# Shaping a minibinder against UPF0122 protein KHY51_09955

Our target is UPF0122 protein KHY51_09955, from Bacillota.

Target sequence: MLSDINDITRASLLYDFYGALLTEKQRSVMALYHEENLSLSEIADEYGISRQAVHDALKKAEQALEDYENKLKLIDKLKKTANAAESLKRELKLLEESADIGGQAKIHLRNIKDIVAGLED

Starting binder sequence: MKSKKEEREERRLERELERILIYIEIVAQFSAIRILLKRIIDRMMKSGSPFIDELEEILKRLEKIQDEAEEMLEKQVEKFKKIVEKREKS

The predicted pose of the binder on its target:
Amino acid sequence: MLSDINDITRASLLYDFYGALLTEKQRSVMALYHEENLSLSEIADEYGISRQAVHDALKKAEQALEDYENKLKLIDKLKKTANAAESLKRELKLLEESADIGGQAKIHLRNIKDIVAGLED
Amino acid sequence: MKSKKEEREERRLERELERILIYIEIVAQFSAIRILLKRIIDRMMKSGSPFIDELEEILKRLEKIQDEAEEMLEKQVEKFKKIVEKREKS
């Protein structure tokens, strides 16, 4: 089961989110790497090209995916949302422990407000 | 034994399910957060806390955020259904 977004490699997330926007050639190489789990050497054998040419093709495809993320920020948003949920749970538990007492409760309430405002942007 | 095309389609579906599970986990986390916040509000109402109005406002804002996450989950599920429907027709 997926328990933490941080366990998924960035390259895999980029491919999952933006792979459909790649050219057919770029997608073909990336599919062998990310979907079929072939090594660079195995991909090179499949296409009859050098390992360096496979590396260069993957690097170009990854840069194209990064360019899409720089514009759309879908992965960044997903990670911020997951991290914010963890922070909210922690602050709410601390607020509950402080009950209605004093300056400590106000600190946690302020932190909660800041986290929520960040999610709304 | 499965063809390479069938194996690729199965892995595509598995990755789409993994993405759906991520959204489900996010929605579940916000659901748990709202339950905890409602419990805190209930306790503070019994004590007459001055923080109740602010916490109720935060609860409304979290409901909106969760609605947005639920909408994204619905879109991912719909995308998955379309992939399955196309596979069954081919």

Every structure and binding outcome here comes from prediction rather than measurement.

## The charged patches along helix 1

Round 1 makes the substitution R11H, and the prediction classes it as affinity-neutral. On binder helix 1, R11 lies against target E35 and E36 and hydrogen-bonds to the E35 backbone. The shorter histidine holds no steady contact. Meanwhile, binder E25 and Q29 pick up target M1, L2 and K89, which may compensate. The starting sequence remains our working design.

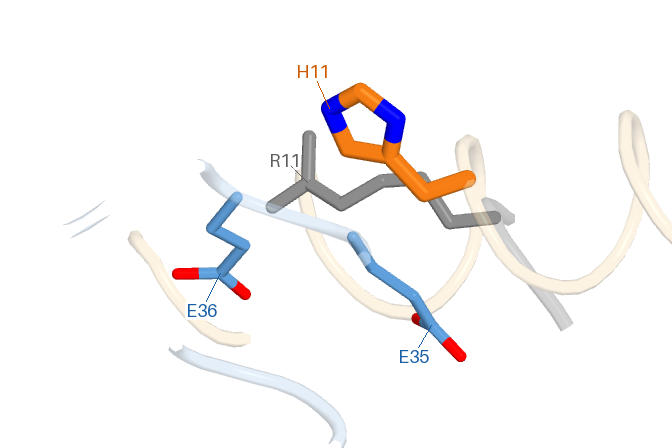
R11H beside target E35 and E36, with the old side chain gray, the new one orange and target residues blue. In every panel, a dashed line is a polar contact in that particular model; the text goes by what most predictions agree on, which may be fewer bonds.

In round 2, the predicted affinity conferred by E25N/R39P/I58K falls far below that of the working design, so we drop the set. Beforehand, binder E25 grazes target S3, R39 pairs with target E96, and I58 rests on target I112 and K113. The variant cannot be placed reliably, so we have no new contacts to read. Proline could disrupt helix 1, and lysine could spoil a hydrophobic contact on helix 2.

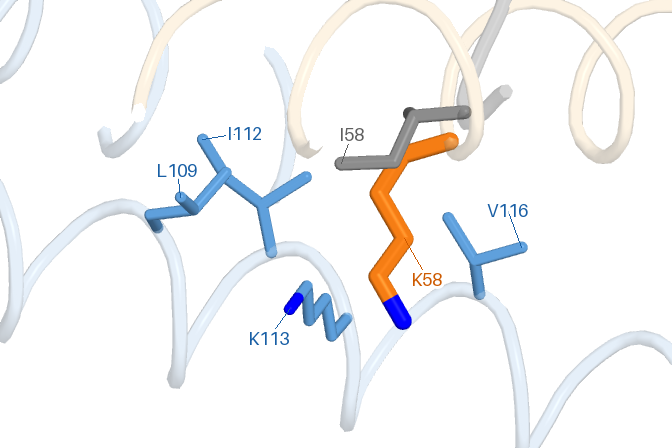
I58K, overlaid on the earlier design's pose, with target L109, I112, K113 and V116.

Bearing R39E/R43K/E68K in round 3, the binder is predicted to bind with about unchanged strength. Binder K43 preserves the salt bridge to target E96, while E39 replaces its own bridge with a like charge nearby. Position 68 has no steady partner either way. New salt bridges from binder R19 and K79 to target D16 may offset the repulsion. The working design stays.

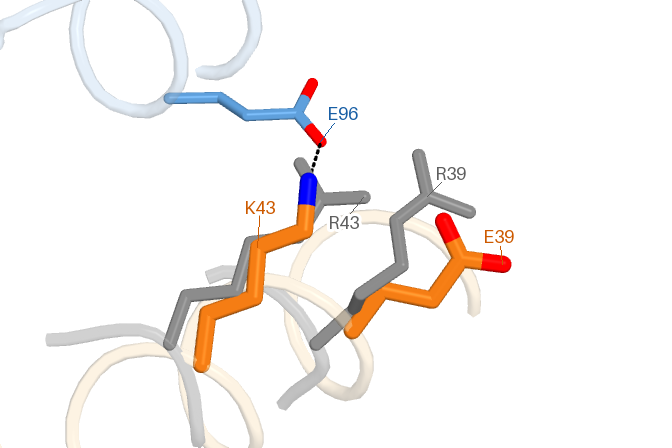
R43K and R39E around target E96.

Round 4 brings E18R, which makes for a better predicted binder than the working design. Binder E18 has no steady contact, whereas R18 lies against target D16 and forms a salt bridge with it. Neighboring pairs shuffle: binder R15 gives up its bridge to D16, and R8 switches from target E36 to E24. A long, positive side chain plausibly suits this acidic surface better than another acid does. We carry E18R forward.

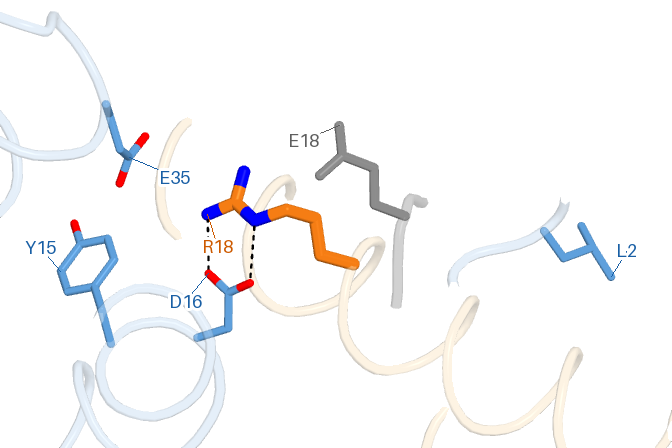
E18R with target L2, Y15, D16 and E35.

## The target's N terminus and C-terminal helices

In round 5, L17K/L21A/E25G is expected to leave the binder holding the target more tightly. Position 17 makes no steady contact before or after. The smaller A21 and G25 only brush the target's N-terminal loop, where E25 had rested on target L2 and S3. Elsewhere, binder I24 gains target L2, and Q29 hydrogen-bonds to the backbone of target A82. Less bulk may let helix 1 settle better, though we cannot single out one substitution. All three join the working design.

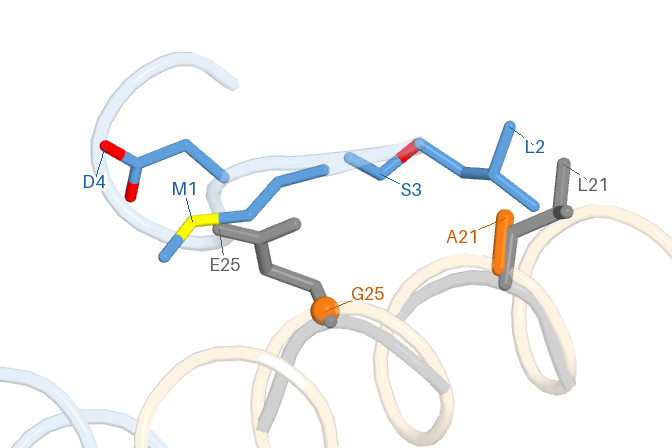
E25G and L21A beside target M1, L2, S3 and D4.

Round 6 tries I33L/S47P/E54P, and the computed classification is affinity-neutral. Binder L33 meets target A85, L88 and K89, just as isoleucine does. P47 loses a glancing contact with target D100, while P54 keeps target L109 but forfeits the salt bridge to K113. Both prolines sit near helix ends, which may be why they are tolerated. We keep none of these.

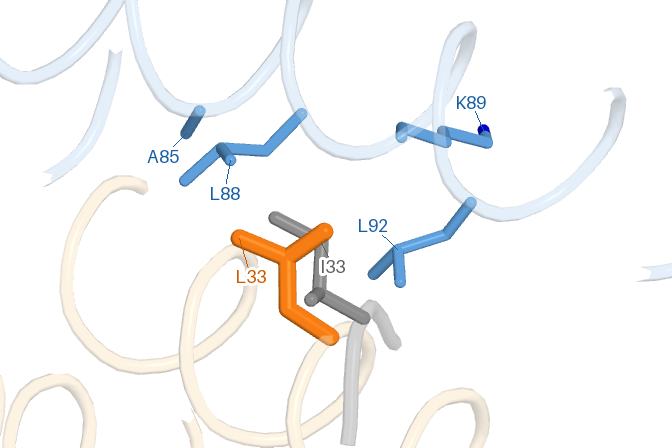
I33L among target A85, L88, K89 and L92.

In round 7, the modelled affinity with R11Y/I22L/I58K trails that of the working design by a wide margin. Binder R11 had bridged to target E36, I22 had nestled against target I5, I8 and F17, and I58 had met target I112 and K113. No dependable pose emerges for the variant, and we discard it. I58K also appears in round 2, which makes it a suspect, but again it has company.

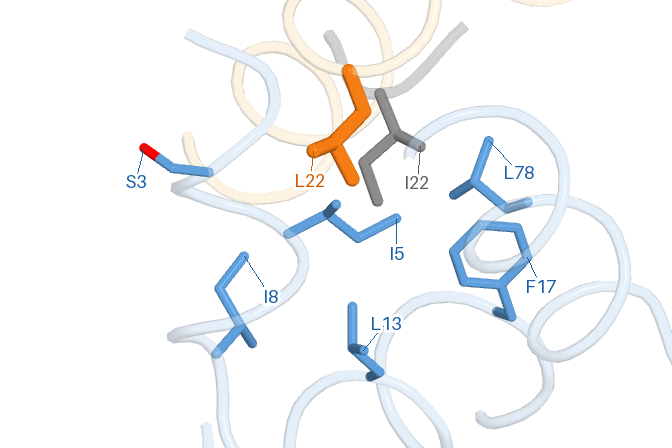
I22L with target S3, I5, I8, L13, F17 and L78.

Carrying F51M/E54K/I58K in round 8, the binder is predicted to bind far less strongly. On helix 2, F51 spans target D100, A105, K106 and L109, whereas M51 keeps only L109. Binder K54 loses both target L109 and the bridge to K113. Binder K58 loses target I112 but stays against K113. Thinner hydrophobic packing and added positive charge near a target lysine could both contribute. The working design stands.

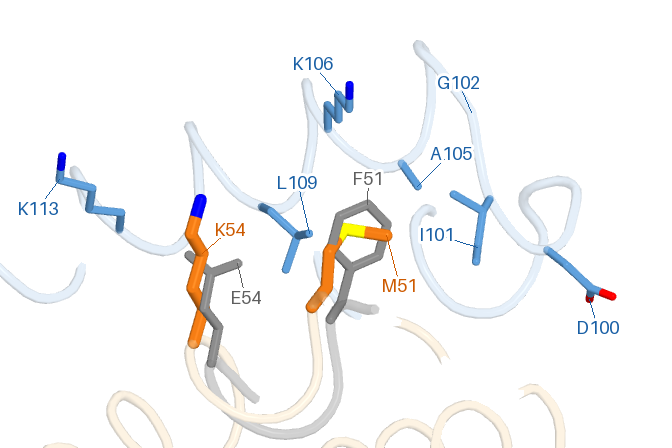
F51M and E54K near target D100, A105, K106, L109 and K113.

Relative to the working design, round 9's I24L/Q29F/F30M gives a much poorer predicted binder, which we set aside. Binder L24 lets go of target L2. F29 reaches target L2, A85, E86 and K89, but its ring cannot make glutamine's hydrogen bond to the A82 backbone. M30 keeps none of phenylalanine's contacts with target T81, A85 and L119. The new packing apparently cannot replace what the middle of helix 1 loses.

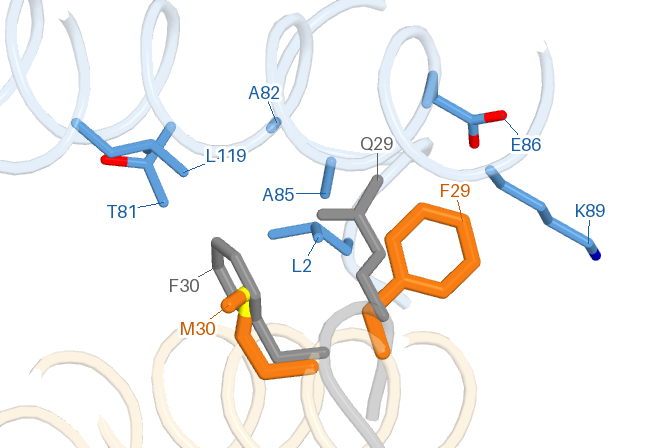
Q29F and F30M with target L2, T81, A82, A85, E86, K89 and L119.

In round 10, the prediction is that L62K leaves binding about as tight as before. Binder L62 sits against target L88 and V116, while lysine only skims L88. Elsewhere, binder L36 gains target K93. We might expect a cost for losing that hydrophobic packing, and the contacts do not clearly explain its absence. We retain leucine.

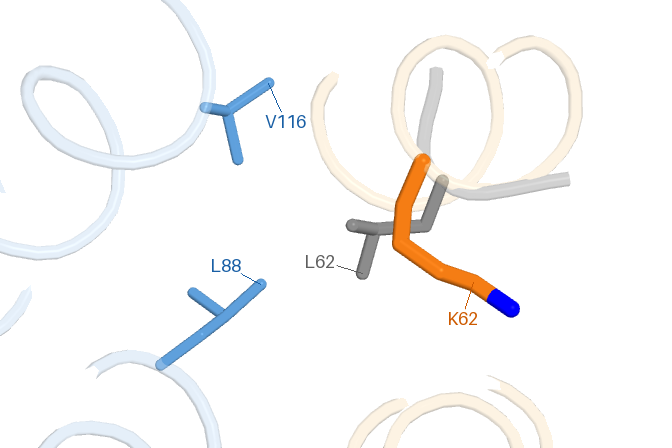
L62K beside target L88 and V116.

Round 11 introduces R19M/E54F/I58L, classed by prediction as strongly affinity-reducing. Binder M19 still touches target D16 and F17 but loses the hydrogen bond to the D16 backbone. F54 lies against target L109 and K113 without a salt bridge, and L58 keeps target I112 while trading K113 for V116. Round 6 loses the same bridge with no net cost, so the missing hydrogen bond or the altered shape at 58 may matter more. Nothing carries forward.

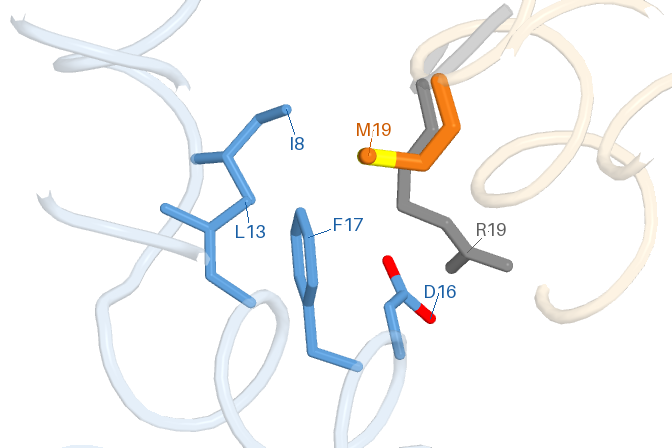
R19M, with the old binder overlaid on the new pose, near target I8, L13, D16 and F17.

## Around target E35, F17 and T81

In round 12, the predicted affinity conferred by R11H/I24L/A69Y exceeds that of the working design. Binder H11 keeps target A31 and E35 and exchanges the E36 salt bridge for a hydrogen bond. L24 stays on target L2. On helix 2, where A69 has no steady partner, tyrosine reaches target T81, both packing and hydrogen-bonding. That reach is a tempting explanation, since R11H alone was neutral in an earlier background, but A69Y is not tested by itself. We adopt all three.

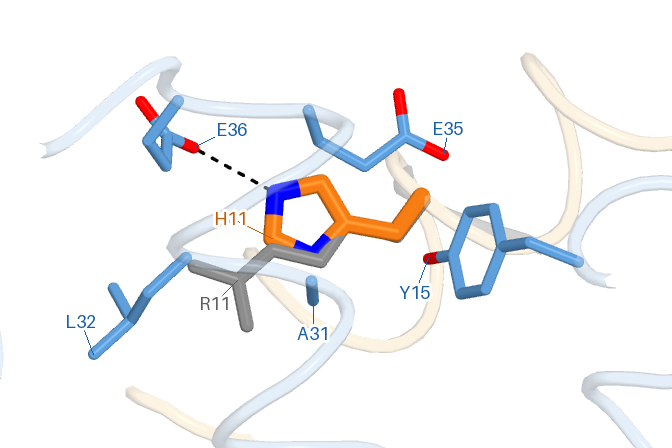
R11H with target Y15, A31, L32, E35 and E36.

With I22V/I33L/L36H in round 13, the binder is expected to bind with much the same strength. The smaller V22 loses target I8 but holds I5 and F17. Binder L33 adds target L92, and H36 stays on L92 while hydrogen-bonding to target E96. These modest gains and losses may cancel, and the working design is unchanged.

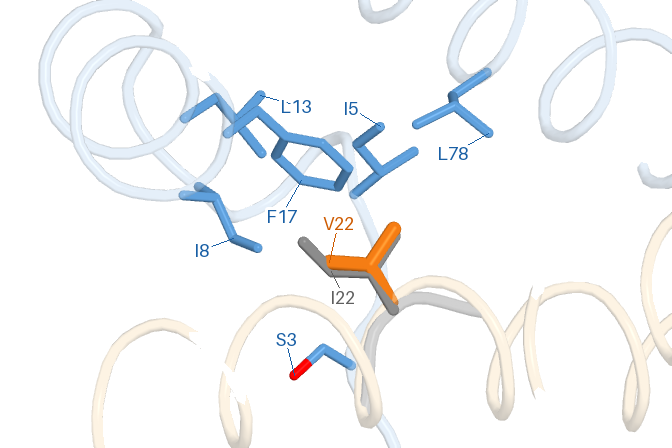
I22V among target S3, I5, I8, L13, F17 and L78.

Relative to the working design, I26L in round 14 makes an equivalent predicted binder. The side chain shifts from target L78 to T81 and A82, about one helical turn along, and binder F30 regains target A85. One nonpolar contact seems to serve as well as the other. We stay with isoleucine.

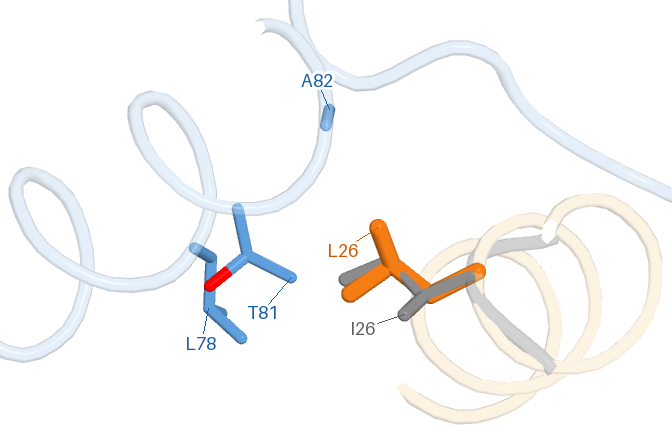
I26L beside target L78, T81 and A82.

In round 15, I22V on its own is predicted to leave the binder holding on about as tightly. Valine again gives up target I8 and keeps I5 and F17, while binder H11 adds packing against target E36. This suggests that reaching I8 is dispensable while the rest of the hydrophobic patch is covered. The working design keeps I22.

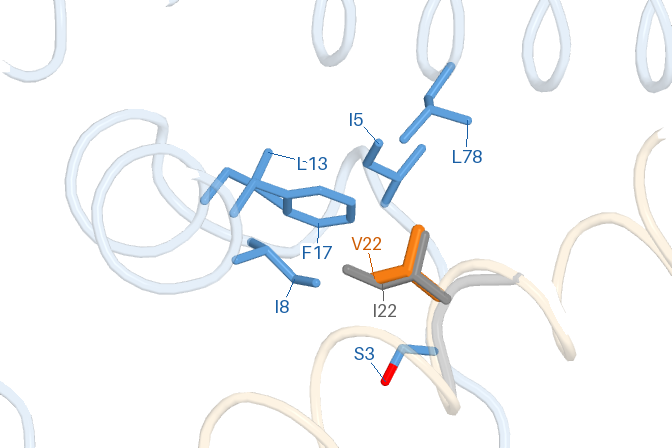
I22V facing target S3, I5, I8, L13, F17 and L78.

Round 16 combines I22V/I33L/F51L, and the computed verdict is affinity-neutral. Binder V22 again loses target I8, and L33 keeps target A85, L88 and K89. L51 only grazes target A105 and L109, where phenylalanine covers both along with K106. The ring thus appears replaceable here, which cautions against blaming round 8 on F51M alone. We leave this set behind.

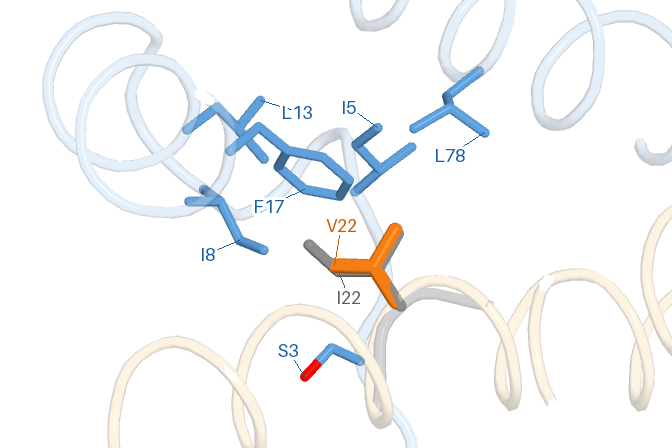
I22V near target S3, I5, I8, L13, F17 and L78.

## The interface as a whole

The best design overall comes from round 12. It carries R11H/L17K/E18R/L21A/I24L/E25G/A69Y and is predicted to bind far better than the start.

Final binder sequence: MKSKKEEREEHRLEREKRRIAIYLGIVAQFSAIRILLKRIIDRMMKSGSPFIDELEEILKRLEKIQDEYEEMLEKQVEKFKKIVEKREKS

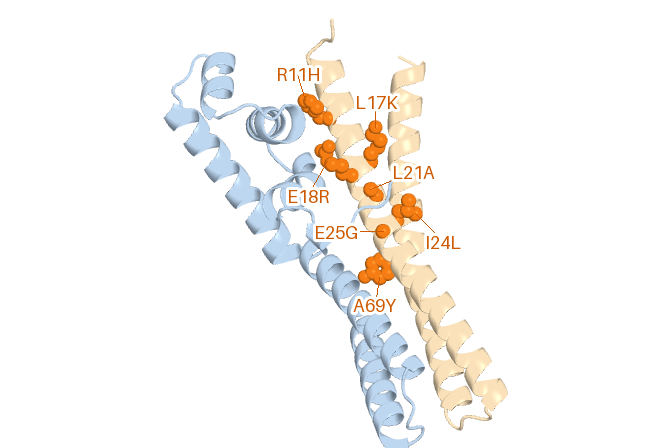
The final complex, with the target pale blue, the binder pale orange and side chains that differ from the start as orange spheres.

So what does this target want? Facing its acidic D16, E35 and E36, the predictions favor positive or hydrogen-bonding side chains early in helix 1. Binder R18 is the one gain traced to a single substitution, and it ends up bridging both D16 and E35, flanked by H11, R15 and R19. Beside the target's N terminus, the favored design has small residues at binder positions 21 and 25.

Further along, the predictions favor a hydrophobic face: binder I22, I26, F30, I33, L36 and I40 on helix 1, and F51, L55, I58 and I65 on helix 2. Valine at 22 and leucine at 26, 33 or 51 are tolerated, as is lysine at 62. Polar contacts accompany this face, with binder Q29 bonding to the backbone of target A82, and Y69 to target T81.

The predictions disfavor every set that replaces binder I58, as well as the set that replaces Q29 and F30. Proline at 39 and methionine at 19 also appear only in much poorer designs. None of these changes is isolated, so the cautious course is to keep isoleucine at 58 and phenylalanine at 30, preserve the hydrogen bonds from 19 and 29 to the target's backbone, and keep proline out of the body of a helix.